# Fitting a nanobody to a bacterial glutaredoxin surface

How does a binder cover an exposed tryptophan while accommodating the charged side chains and open backbone around it? The ring offers a broad nonpolar face, but nearby polar groups give up water at a cost unless they find new partners. This site on a bacterial glutaredoxin family protein poses that problem.

Target: MTDKPYTKLTVYSSTWCGDCRVAKKFLEEHGVDYELIEIDKDPAAAELLEAKTGKRGIPYFVLDDERWVRAYIPKQGFDREGMAELLGVEDS

Starting nanobody: QVQLQESGGGLVQPGGSLRLSCAASGDISKFRVDGWYRQSPGKQRELVATIDSDGSTYHVYSVKGRFTISRENAKNAWYLQMNSLKPEDTGVYYCHAVDFYYRESWGQGTQVTVSS

Numbering runs sequentially along each chain, with no antibody scheme. All structures and effects on binding are computed judgments from a modelled interface, and none is measured.

At the start, binder V33, L47, T50, H96, V98 and Y102 surround target W16, while binder Y37 hydrogen-bonds to target D40. Every trial mutates the baseline, meaning the best design so far.

## The edges of the interface

Binder E104, in CDR3, only grazes target W16. What does E104->Y do to binding? It weakens predicted binding, so the baseline stays. The tyrosine does pack against W16, as an aromatic ring might be expected to, and the contacts leave the loss unexplained.

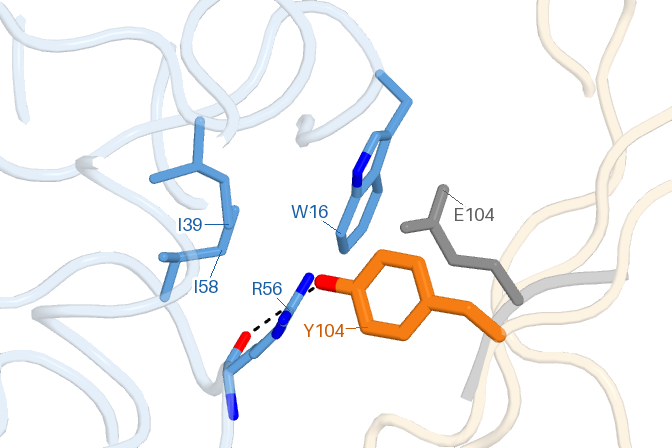
E104->Y near target W16, I39, R56 and I58, with the old side chain gray, the new one orange and target residues blue. In every panel, a dashed line is a polar contact in that particular model; the text follows the consensus of the predictions, so the two can differ.

Binder S56, in CDR2, has no lasting contact with the target. Would S56->T make the binder better? Probably, yes: predicted binding improves, and T56 joins the baseline. It makes no steady contact either. Threonine's extra methyl group may help settle the loop, but that is conjecture.

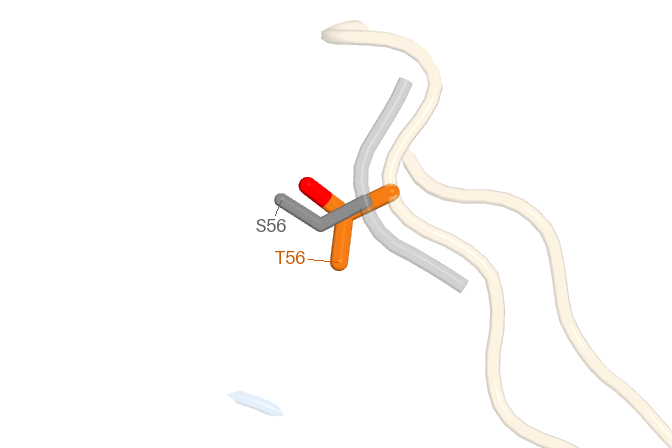
S56->T, with no target residue near enough to draw.

## Contacts around the tryptophan

Binder R32, in CDR1, forms a salt bridge with target D19. Binder Y102, in CDR3, lies against target W16, R56, G57 and Y72 and hydrogen-bonds to the backbone of target I58. Would the nanobody bind better or worse after R32->Y and Y102->R? Far worse, by prediction, and both are dropped. No reliable pose emerges, and this pairing cannot separate their effects.

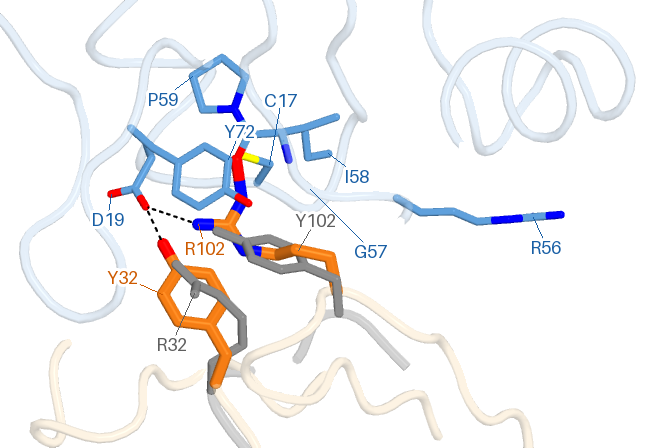
R32->Y and Y102->R near target D19, R56, I58 and Y72.

What follows from Y102->R alone, replacing that same ring and its hydrogen bond? Predicted binding is greatly reduced, again without a dependable pose. This mutation is therefore damaging by itself. A flexible, positive side chain probably suits neither the space a flat ring filled nor the neighboring target R56.

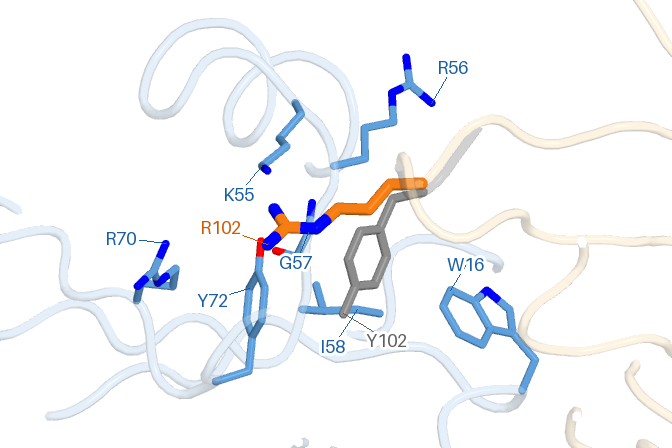
Y102->R overlaid on the baseline pose, beside target W16, R56, I58 and Y72.

In CDR2, binder T50 packs against target W16 and binder Y58 against target R21. Do T50->Y and Y58->I raise binding? They don't; predicted binding falls sharply, with no convincing placement. A large ring at 50 might crowd W16, and isoleucine lacks a flat face for R21, but neither explanation is tested alone.

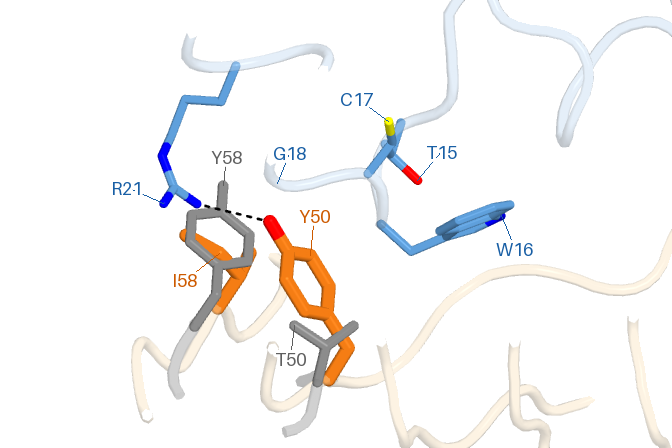
T50->Y and Y58->I near target T15, W16 and R21.

Binder Y58 rests on target R21, while Y101, in CDR3, has no steady partner. What is the net effect of Y58->G and Y101->R? A large predicted loss, and the pose is uncertain. Glycine removes the side chain that met R21, though the added positive charge could also matter. The baseline still carries only S56->T.

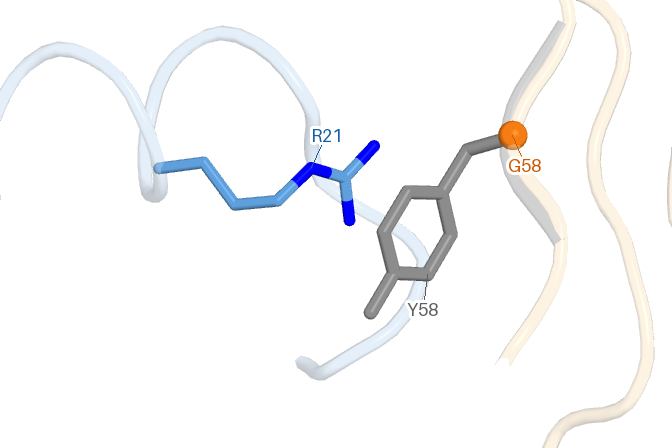
Y58->G overlaid on the baseline pose, beside target R21.

## CDR1 and the tip of CDR3

Neither binder D34, in CDR1, nor Y101 touches the target consistently. What do D34->M and Y101->D do to binding? They strengthen it in the prediction, and both enter the baseline.

M34 makes no steady contact, and D101 just brushes target K55. Meanwhile, binder R32 gives up its salt bridge with target D19 and packs against target W16. Aspartate may suit the positive surroundings of K55, and methionine may help organize CDR1, but the gain belongs to the pair.

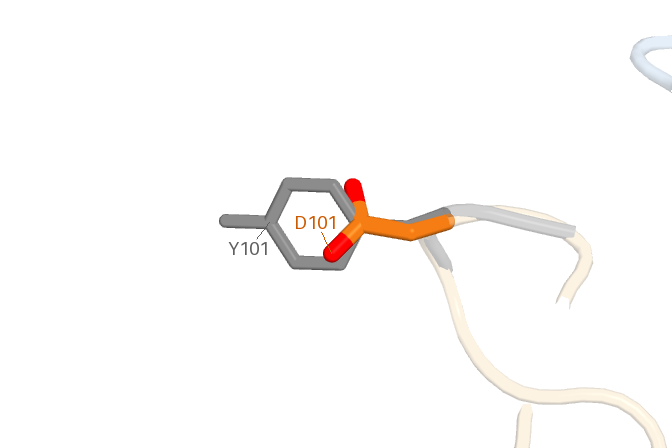
Y101->D, with no target residue within drawing range.

## Binder positions 58, 101 and 102

Binder Y58 still meets target R21, and Y102 still lies between target W16 and Y72, bonded to the target backbone. Would Y58->P with Y102->R make the binder better? Probably not; the model looks far worse and offers no trustworthy pose. Arginine at 102 was already harmful alone, so little can be inferred about proline.

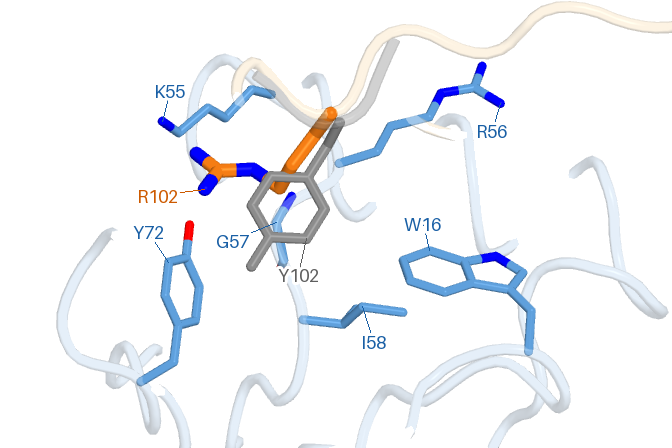
Y102->R overlaid on the baseline pose, near target W16, K55, R56 and Y72.

With those same tyrosine contacts at stake, would binding be better or worse after Y58->M and Y102->K? Much worse, the prediction suggests, and the binder finds no clear placement. Both flat rings become flexible chains, and lysine may be unwelcome near target K55 and R56. Their separate effects are unknown.

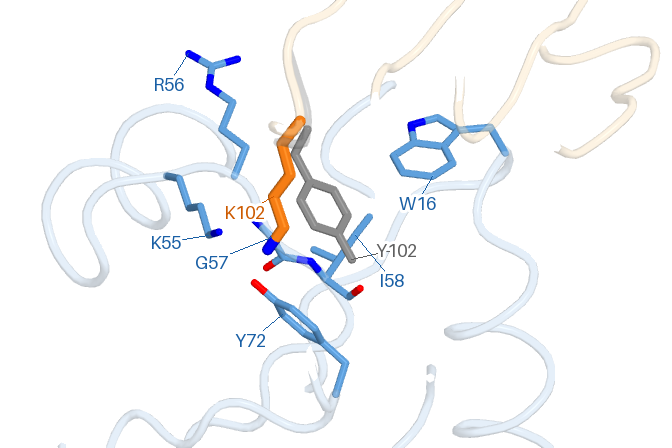
Y102->K overlaid on the baseline pose, near target W16, K55, R56 and I58.

What is the consequence of Y58->E and Y102->F, again replacing the ring on target R21 and the ring bonded to target I58? Greatly reduced binding is predicted, with no secure pose. Glutamate could in principle pair with R21, and phenylalanine keeps the ring while losing the hydroxyl. Either may be responsible, so the hydroxyl's importance remains unproven.

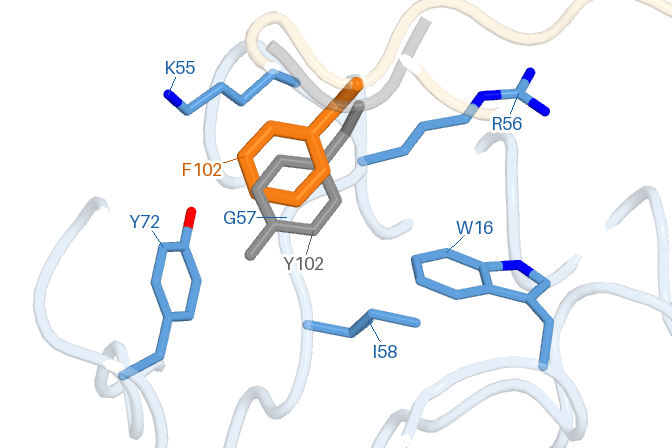
Y102->F overlaid on the baseline pose, beside target W16, G57, I58 and Y72.

Does Y102->I, a lone mutation of the residue spanning target W16, R56, G57, I58 and Y72, raise binding? No, it lowers predicted binding steeply. Isoleucine keeps only the W16 contact, probably because it lacks tyrosine's reach.

Binder R32 now bonds to the target I58 backbone. In the framework, Y37 leaves target D40 for target T15, and Q44 loses a hydrogen bond that the baseline makes to the target K41 backbone.

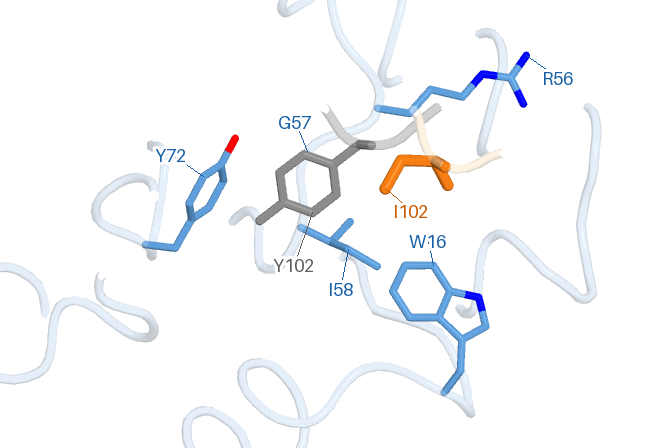
Y102->I among target W16, R56, G57, I58 and Y72.

Binder D101 lightly touches target K55. What is the net effect of D101->N? A large loss in predicted binding. Asparagine holds no steady contact, and the pose shifts. Since it resembles aspartate in size but is neutral, the negative charge probably matters despite so light a contact.

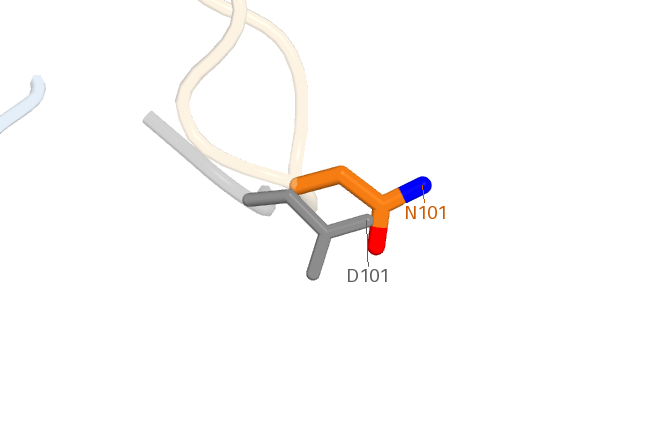
D101->N with the baseline overlaid on the variant's pose and no target residue close enough to draw.

Binder Y58 packs against target R21, so what does Y58->W do to binding? It greatly weakens modelled binding. Tryptophan still meets R21, binder R32 regains target D19, and binder F100 reaches target K75. However, binder Y37 and Q44 lose their hold on target D40 and K41. The bulkier ring may tilt the nanobody away from those framework contacts.

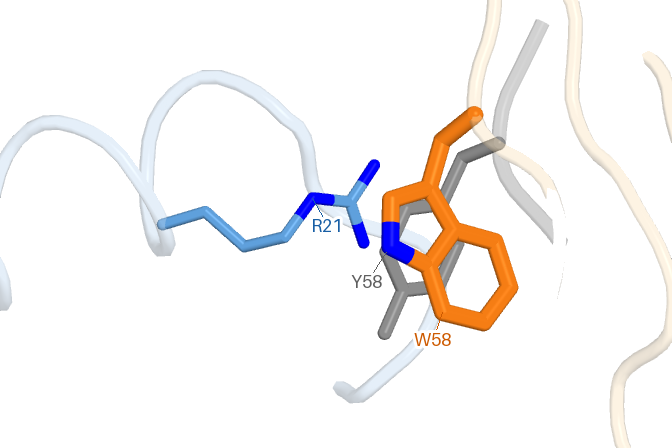
Y58->W beside target R21.

Would Y102->V, in place of the ring that reaches from target W16 to Y72 and the I58 backbone, make the binder better? Probably not; predicted binding is far poorer. Valine touches only target W16 and R56.

Binder R32 engages target D19 and the I58 backbone, and binder Y37 bonds to target T15, but the framework contacts with target D40 and K41 disappear. As with isoleucine, a short branched chain seems unable to preserve the fit.

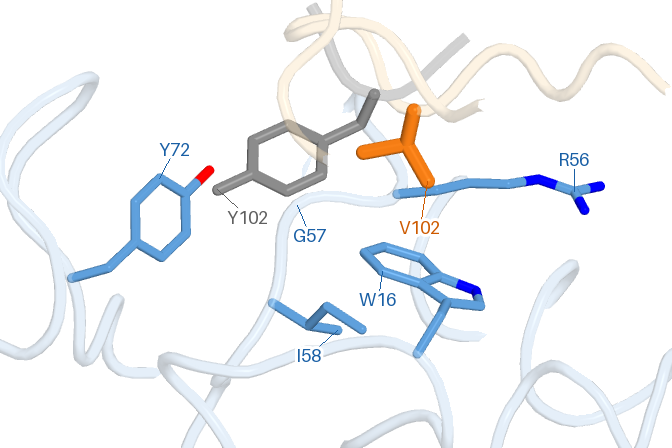
Y102->V among target W16, R56, G57, I58 and Y72.

Binder D101 skims target K55, next to Y102 with its packing and backbone bond. Would binding be better or worse after D101->V and Y102->N? Far worse, apparently, and the model settles on no firm pose. The charge and the ring both vanish, and earlier trials suggest that either loss could be costly.

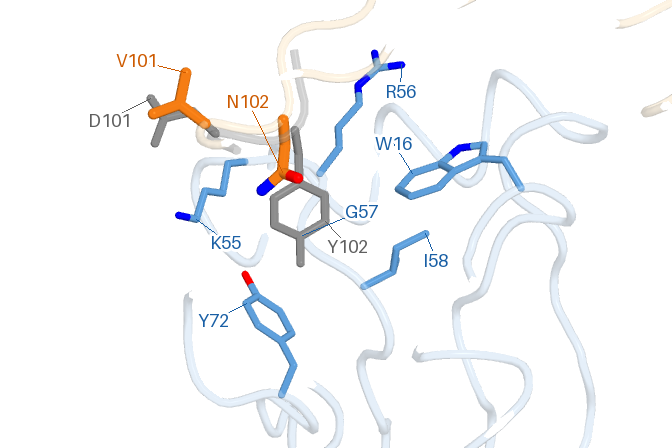
D101->V and Y102->N overlaid on the baseline pose, near target W16, K55, R56 and Y72.

## The valines against target W16

Binder V33, in CDR1, and V98, in CDR3, both press against target W16. What follows from V33->P and V98->P? Predicted binding is sharply reduced, no credible pose appears, and the baseline stands. Proline restricts the backbone and removes its amide hydrogen, so either mutation could distort the surface holding W16.

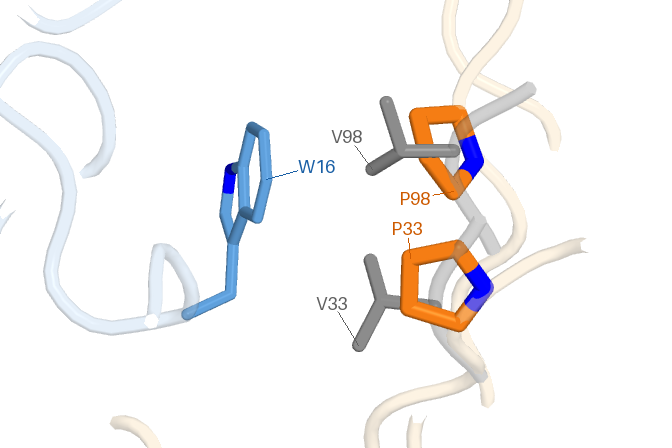
V33->P and V98->P overlaid on the baseline pose, around target W16.

## What this target asks of a binder

The best design carries D34->M, S56->T and Y101->D. Its interface is modelled with confidence, and it is predicted to bind far better than the starting nanobody.

Final nanobody: QVQLQESGGGLVQPGGSLRLSCAASGDISKFRVMGWYRQSPGKQRELVATIDSDGTTYHVYSVKGRFTISRENAKNAWYLQMNSLKPEDTGVYYCHAVDFDYRESWGQGTQVTVSS

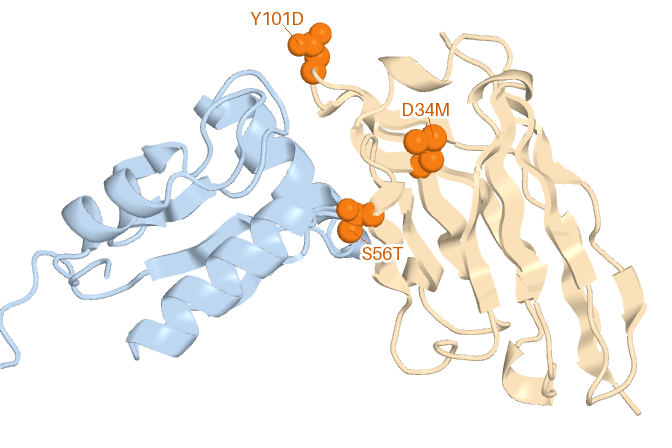
The final complex, with the target pale blue, the binder pale orange and the side chains changed from the start shown as orange spheres.

The predictions favor enclosing target W16 with binder R32, V33, L47, T50, H96, V98 and Y102, largely through compact side chains and rings, although most were never varied alone. Binder position 102 is best served by tyrosine, which combines broad packing with a hydrogen bond to the target I58 backbone. Tyrosine is also preferred at binder 58, against target R21. The framework hydrogen bonds from Y37 to target D40 and from Q44 to the target K41 backbone appear worth preserving.

At the margins, the predictions favor a negative charge at binder 101, threonine at 56 and, with less direct evidence, methionine at 34. They argue against positive or short branched side chains at 102, tryptophan at 58, tyrosine at 104 and paired prolines at 33 and 98. An added contact does not guarantee a predicted gain, and the best design does without the original salt bridge to target D19.